# Nanobody variants against 3-oxoacyl-ACP reductase

Target, 3-oxoacyl-ACP reductase from Pseudomonadota: MGFDFNGKRVVVAGGSRGIGRGIALAFAQSGAAVSVCARNPDSLKAVDAELRTHGHPVHTATCDLAVAEQISRYIAAAGDALGGIDILINNASGFGGGDSEAGWEAGFNVDLMATVRAGHAALPFLRQSSGGAIVNVTSIAALHPGTRTTSYAAIKAAVAHYTASHALALAPDRIRVNAVAPGSVEFPGGSWEQRKTTDPKLYEGTLRHIPFGRLGTPDDIAHAVLFLASPYAGWITGQSLVVDGGQLLT

Starting nanobody, numbered sequentially along the chain: ELQLVESGGGLVQAGGSLTVSCAASGFPVEDNNMGWSRQAPGKERELVAAIITSGATAYADTVKGRFTISRDNAKNTLYLQMNSLKPEDTAMYYCAKDDDEDHSGFEYWGQGTQVTVSG

A model of the two together, with the target as the first chain:
């Protein structure tokens, strides 16, 4: 039995490619009305066309998730277009950048503050829902130290902690707040696909550390997101679910 | 389709200058956080310079005051001006683009351009 989101209104902040696209498509395939935003209008046009094939309402808009006013405008427009919001998916991801100040600034302004700001803007809609839910996309980097991803990892850990605090704060409203922590996910046009050719030692090293013997797909993550957003997760809040094919265990 | 093509590397004497460039396609450079990473033989890749969408810049301590990152939005090209070059700057230099919904923890980058500082 698949998930049933018929009659639900879902917003995916950062939904035009990769994991966010996979999440948006999975909700649309399950009967939901879906809104997505992205910076790139060409990829947004493509995902808009794909979403509409499922026969439920679709809203798309450009939005720079680094910019507070654009986030509040987008969320309000999405709520109006869909007739409300039941589920918010925060999929913002910024510049990796190692331990650089630019990496810290991008991660703070995009990964962290977009999550905070979208949640604040969506809250009036989520309170009117009979079963509001938020799912934040983090990373296993939040749970494992590394020198190549220092700022990214720290910011994802902040999002993971905020997920728990936000869940506690929203519990009186019966709004659930959870996270998924993806492992290394591969998709057409993504950084791992590029690394197959540009840094094969890194790609093959990463692959060897995944006990299930492959990198993840957007669908692997999307199915976990749908579960956390569903009534089957009705007693689950404040949790971070690792979805990584065993990658973090090694 | 996203593509980053670095060029302009070469052999230069210590104390000299060199500019490397990165032609980008599939996205506007001004709408993305961009940077330059380098990898010396036997060393980890390090981000040495970045320019974010606002135009603000940041540099690694090892290059601060010597390197300047810039972009030409009309040509969709990123630059790194390297002055007062040292043998320690010898590395493959890669153009880097932000994660942009990828959640991989890694920047996109091209094939790189080699900079060799002799002396």
């Amino acid at each position: 039995m698949g998930f049933d989101f018929n009659g639900k209104r879902v917003v995916v902040a950062g939904g035009s490619r990769g994991i966010g696209r996979g999440i948006a498509l999975a909700f649309a395939q399950s009967g939901a009305a879906v809104s997505v935003c992205a910076r790139n209008p060409d990829s947004l046009k493509a995902v808009d066309a794909e979403l509409r094939t499922h026969g439920h309402p679709v809203h798309t808009a450009t939005c720079d998730l680094a910019v507070a006013e654009q986030i509040s405008r987008y969320i309000a427009a999405a709520g109006d277009a869909l007739g409300g919001i039941d589920i918010l998916i925060n999929n913002a991801s910024g510049f990796g950048g190692g331990d650089s100040e630019a990496g810290w600034e991008a991660g703070f302004n995009v990964d962290l503050m977009a999550t905070v700001r979208a949640g604040h803007a969506a809250l009036p809609f989520l309170r009117q829902s009979s079963g509001g839910a938020i799912v934040n996309v983090t990373s296993i980097a939040a749970l494992h130290p590394g020198t190549r991803t220092t700022s990214y990892a720290a910011i994802k850990a902040a999002v993971a902690h905020y997920t728990a605090s936000h869940a506690l704060a929203l519990a009186p409203d019966r709004i659930r707040v959870n996270a998924v922590a993806p492992g290394s996910v591969e998709f057409p046009g993504g950084s791992w696909e590029q690394r197959k050719t540009t840094d094969p030692k890194l790609y093959e090293g990463t692959l060897r550390h995944i006990p299930f013997g492959r990198l993840g797909t957007p669908d692997d993550i999307a199915h976990a997101v749908l579960f956390l957003a569903s009534p089957y997760a009705g007693w689950i809040t404040g949790q971070s679910l690792v979805v990584d094919g065993g990658q973090l265990l090694t | 389709e996203l593509q980053l093509v670095e060029s302009g590397g070469g052999l230069v004497q210590a104390g000299g200058s060199l500019t490397v460039s990165c032609a980008a396609s599939g996205f506007p450079v001004e709408d993305n956080n961009m940077g330059w990473s380098r990898q010396a033989p036997g060393k980890e890749r390090e981000l040495v310079a970045a320019i974010i969408t606002s135009g603000a810049t940041a540099y690694a301590d090892t290059v601060k005051g010597r390197f300047t990152i810039s972009r030409d939005n009309a040509k969709n090209t990123l630059y790194l001006q390297m002055n007062s070059l040292k043998p320690e700057d010898t590395a493959m230099y890669y153009c880097a683009k932000d994660d942009d919904e990828d959640h991989s923890g890694f920047e996109y980058w091209g094939q790189g351009t080699q900079v060799t500082v002799s002396g």

All structures and changes in binding here are predictions, not measurements.

## S104A

For the S104A variant, predicted binding to the target deteriorates. In the starting design, S104 of the binder's CDR3 loop hydrogen-bonds to target S191 and rests against W192. Alanine lacks the hydroxyl for that bond, a plausible cause, although the variant cannot be placed reliably. Serine stays.

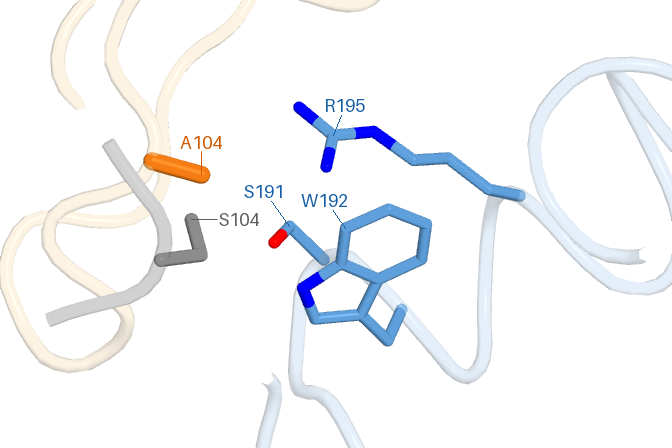
S104A beside target S191, W192 and R195, with the old side chain gray, the new one orange and target residues blue. Here and below, any dashes link polar atoms that lie close in one sampled model; a bond that most other predictions lack is treated as absent in the text.

## G105Y+F106W

With G105Y+F106W, the binder's modelled hold on the target loosens. In CDR3, G105 grazes target G96, T149 and Y152, while binder F106 lies against target W192, R195 and L202. Enlarging both may crowd the loop, but the new pose is uncertain and neither mutation can be blamed alone. Both are dropped.

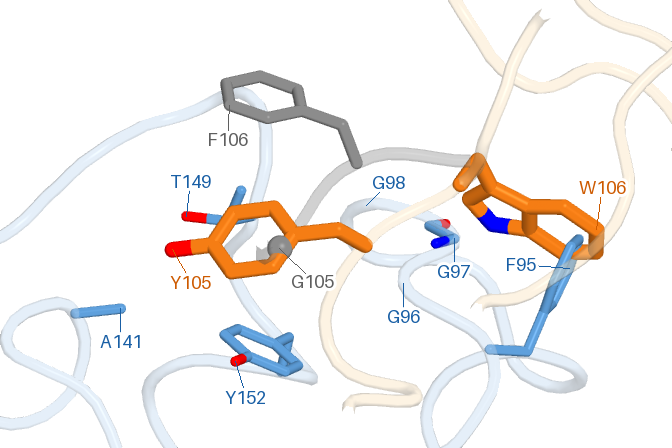
G105Y+F106W laid onto the earlier pose, near target F95, G96, T149 and Y152.

## H103M

Following H103M, the binder is expected to bind more weakly. Its CDR3 histidine nestles among target I19, N91, S93 and V137, hydrogen-bonding to N91 and K156 and, through its backbone, to Y152. The variant has no dependable pose, but methionine cannot reproduce the ring's hydrogen bonds, which suggests that hydrophobic bulk is not enough here. Histidine is retained.

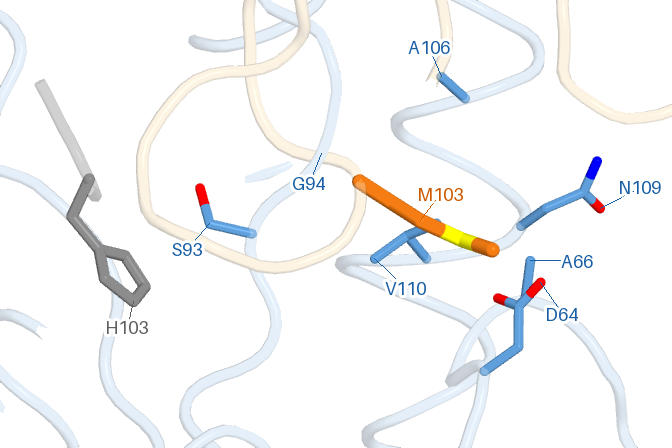
H103M laid onto the earlier pose, with target D64, S93, G94 and N109.

## D31Y

The predicted outcome of D31Y is a gain in binding. Binder D31, in CDR1, engages target R39 through a backbone hydrogen bond. Tyrosine preserves that bond and also lies along target R39, N40 and P41, so its broad ring probably covers surface that aspartate leaves unused. Elsewhere, binder F106 gains contact with target T149. This becomes the best design so far.

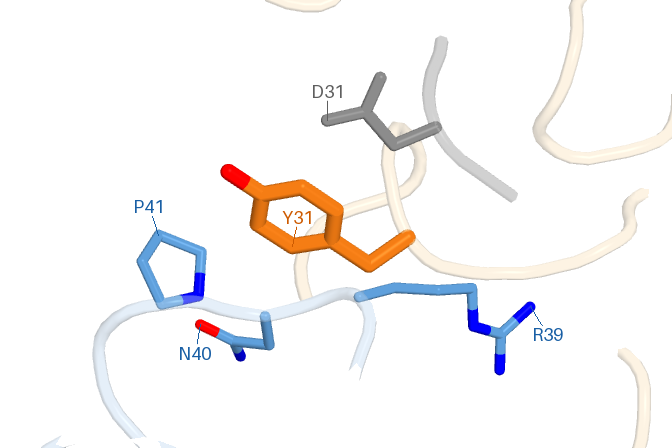
D31Y with target R39, N40 and P41.

## D99P

With D99P, computed binding suffers badly. In the best design so far, D99 of CDR3 hydrogen-bonds to target S191 and forms a salt bridge with R195. Proline's side chain can do neither, and it constrains the backbone. Either effect could contribute, though no trustworthy pose shows which. Aspartate stays.

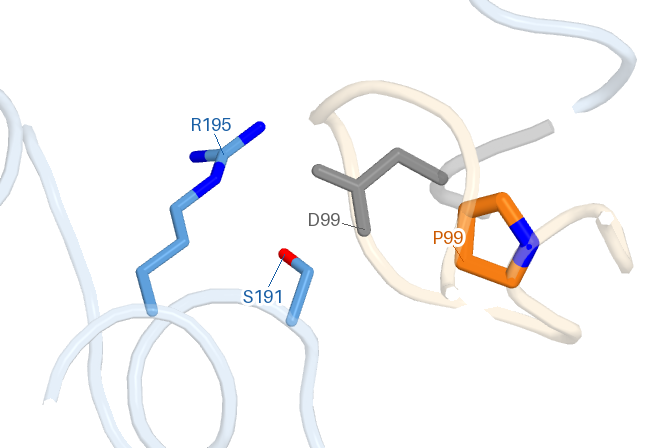
D99P with target S191 and R195.

## A58Y

Following A58Y, the complex is predicted to be more stable. Alanine at this CDR2 position reaches only target A102. Tyrosine extends along the same target helix to E105 and A106 and hydrogen-bonds to N109. The wider contact appears to outweigh a lost one between binder S104 and target W192. A58Y is carried forward with D31Y.

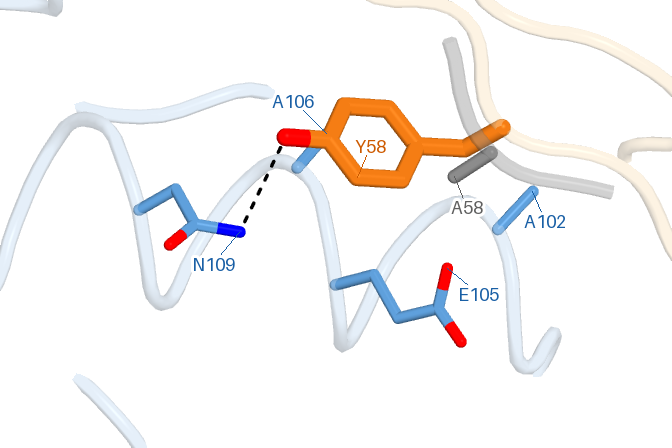
A58Y with target A102, E105, A106 and N109.

## Y58M+D98V

For the Y58M+D98V variant, modelled binding deteriorates. Binder M58 touches only target A102, giving up the rest of the helix and the bond to N109. In CDR3, V98 meets target F95 as aspartate does. Other contacts vanish too, including the hydrogen bond from binder D99 to target S191. Losing the tyrosine is a plausible cost, but the two effects are not separated. Neither mutation is kept.

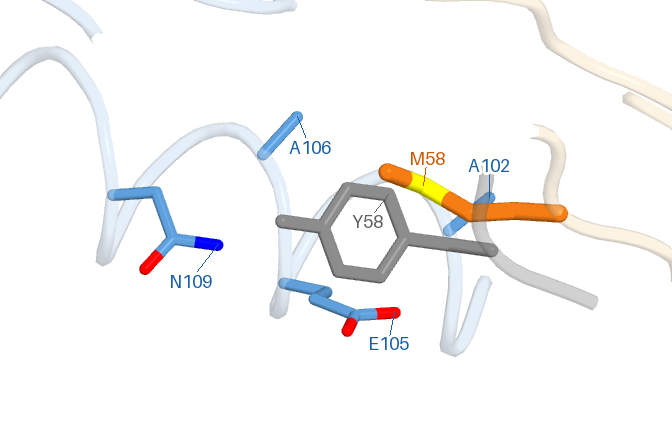
Y58M with target A102, E105, A106 and N109.

## A96V

With A96V, the binder's predicted hold is essentially unchanged. At the base of CDR3, alanine only brushes target F95, whereas the larger valine sits against it. This extra hydrophobic contact brings no evident benefit, and alanine remains.

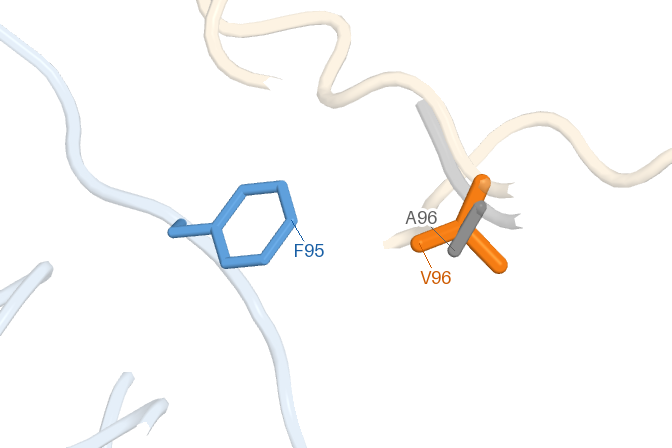
A96V with target F95.

## G105N

Following G105N, the binder is predicted to bind more weakly. Asparagine presses against target T149 and Y152, which glycine merely skims. Binder D100 and E101 gain some contacts, but binder E101 and H103 lose backbone hydrogen bonds to target I19 and S139, respectively. A side chain here may displace the loop, an inference that also fits G105Y+F106W. Glycine stays.

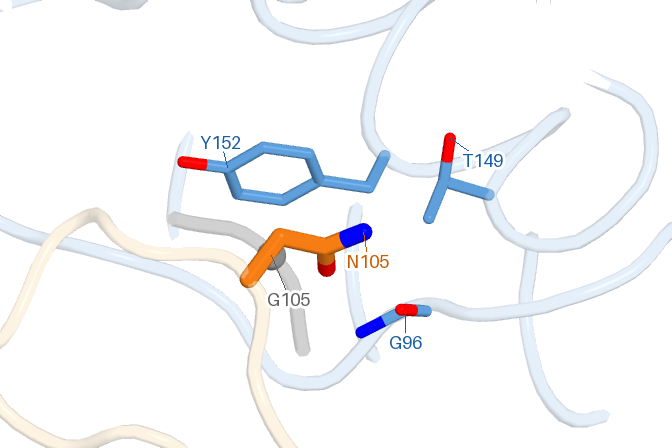
G105N with target G96, T149 and Y152.

## Y31I+M34W

The computed outcome of Y31I+M34W is a loss of binding. In CDR1, isoleucine still touches target N40 and P41 but loses both the packing and the backbone hydrogen bond with R39. Binder W34, despite its size, makes as little contact with target F95 as methionine does. Binder T53 also shifts from target R39 to D64, among other rearrangements. Withdrawal from R39 may explain the loss, though neither mutation is tested alone. Both are discarded.

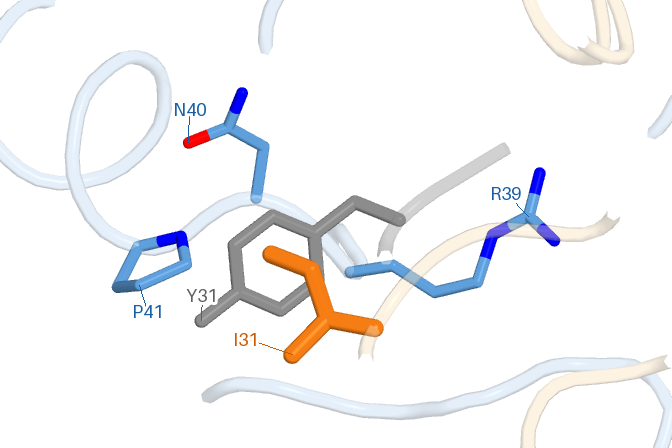
Y31I with target R39, N40 and P41.

## E101Y

As for E101Y, predicted binding is largely unaffected. Glutamate in CDR3 contacts target R17 and F187, with a salt bridge to R17 and a backbone hydrogen bond to I19. Tyrosine trades these for a hydrogen bond to target R39, and binder H103 loses its bond to the backbone of target N91. The contacts do not explain why this costs so little. Glutamate is retained.

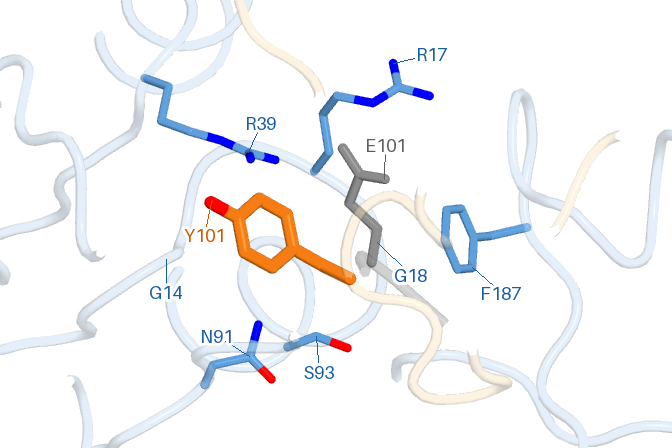
E101Y with target R17, R39, N91 and F187.

## P28T

Following P28T, the modelled complex is about equally stable. Proline in CDR1 scarcely reaches target N40, and threonine makes no lasting contact, as suits a peripheral position. Binder D99 loses its hydrogen bond to target S191 without apparent penalty. The mutation is not adopted.

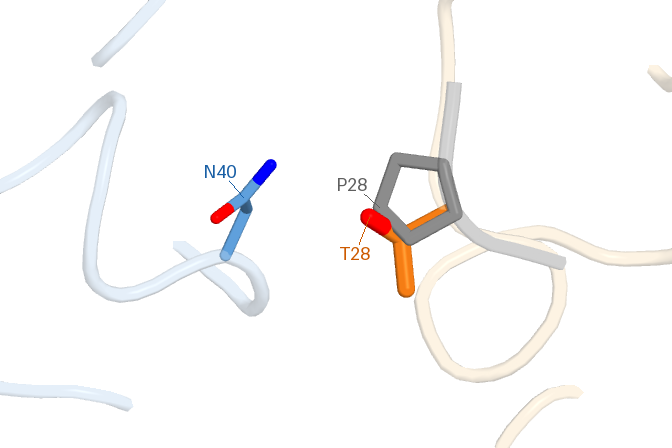
P28T with target N40.

## D98P

For the D98P variant, binding is expected to stay much the same. Proline, like aspartate, leans on target F95, although binder E107 loses its contact with that ring. This CDR3 position seems not to need a negative charge, and it tolerates proline where neighbouring position 99 does not. The best design so far is unchanged.

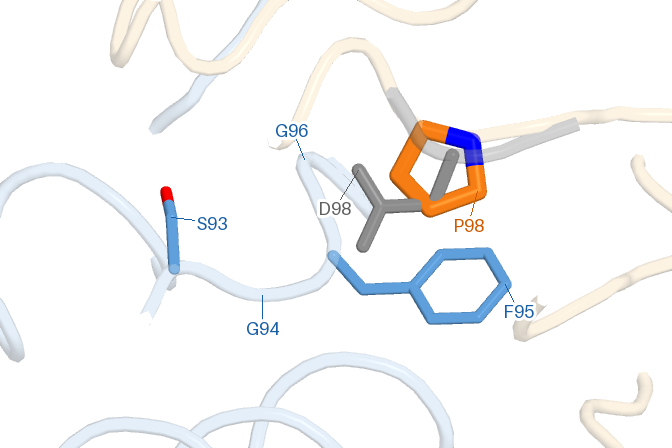
D98P with target S93, G94, F95 and G96.

## D98Y+F106L

With D98Y+F106L, the binder's predicted hold tightens. Its Y98 keeps the contact with target F95, now pairing aromatic side chains. Binder L106 stays against target R148 and W192 while exchanging L202 for T149 and R195. Among other shifts, binder Y108 gains target T198, and binder L47 and E107 leave target F95. Better nonpolar fit at either CDR3 position could account for the gain, so the credit belongs to the pair. Both are carried forward.

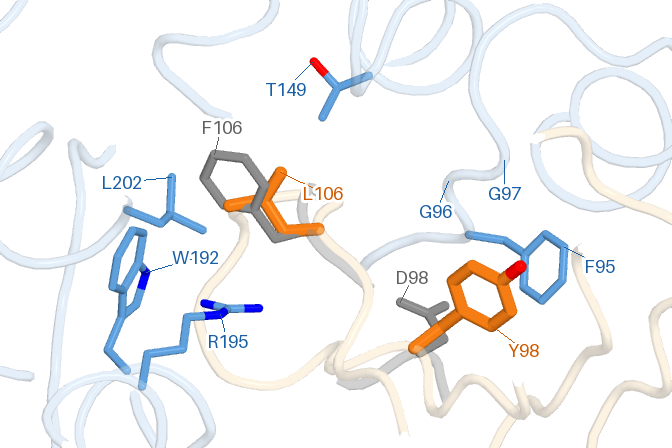
D98Y+F106L with target F95, T149, W192, R195 and L202.

## E101R

Following E101R, the binder is predicted to bind more weakly. Arginine keeps the backbone bond to target I19 and still touches R17, but it forfeits the salt bridge and brings a positive charge close to target R39. Binder H103 and E107 also lose hydrogen bonds to the target backbone. Since tyrosine gives up the same salt bridge at little cost, charge repulsion is the likelier cause. Glutamate stays.

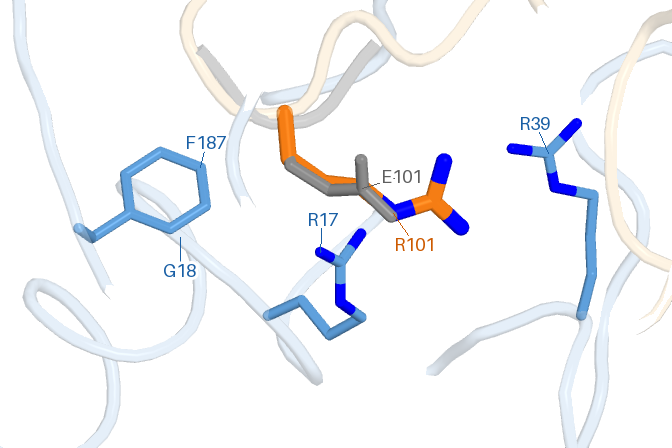
E101R with target R17, G18, R39 and F187.

## D31Y+A58Y+D98Y+F106L

The best design overall carries these four mutations. It is predicted to bind far better than the starting design, with moderate confidence in the modelled interface.

Final sequence: ELQLVESGGGLVQAGGSLTVSCAASGFPVEYNNMGWSRQAPGKERELVAAIITSGATYYADTVKGRFTISRDNAKNTLYLQMNSLKPEDTAMYYCAKYDDEDHSGLEYWGQGTQVTVSG

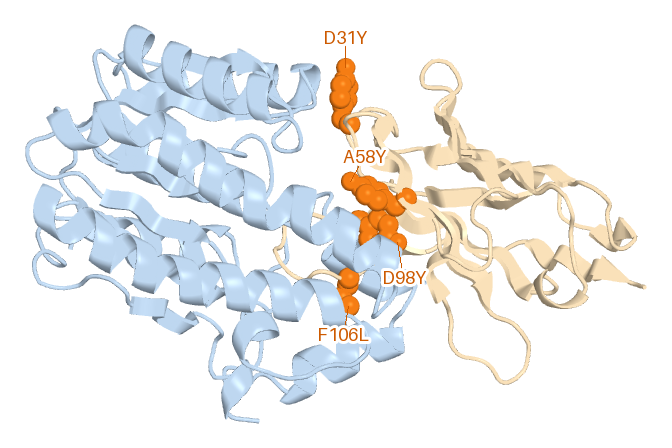
The whole final complex, with the target pale blue, the binder pale orange and side chains that differ from the start as orange spheres.

## What the target wants from a binder

The predictions favor a polar core in CDR3, flanked by aromatic and hydrophobic contacts. In the binder, that means histidine at 103 for the pocket around target N91, aspartate at 99 and serine at 104 near target S191, and glycine at 105, where room appears scarce.

Around this core, they favor tyrosine at binder 31 against target R39 to P41, and tyrosine at binder 58 along the target helix bearing A102 and E105. The latter's hydrogen bond to target N109 is absent from the final model, so surface coverage may be its steadier contribution. Binder Y98 and L106 are favored together, facing target F95 and the W192 region, respectively.

The predictions argue most strongly against proline at binder 99, and also against removing the hydrogen-bonding groups at 103 or 104, adding bulk at 105, or placing a positive charge at 101 beside target R17 and R39. Added contact alone does not assure a predicted gain, as A96V shows.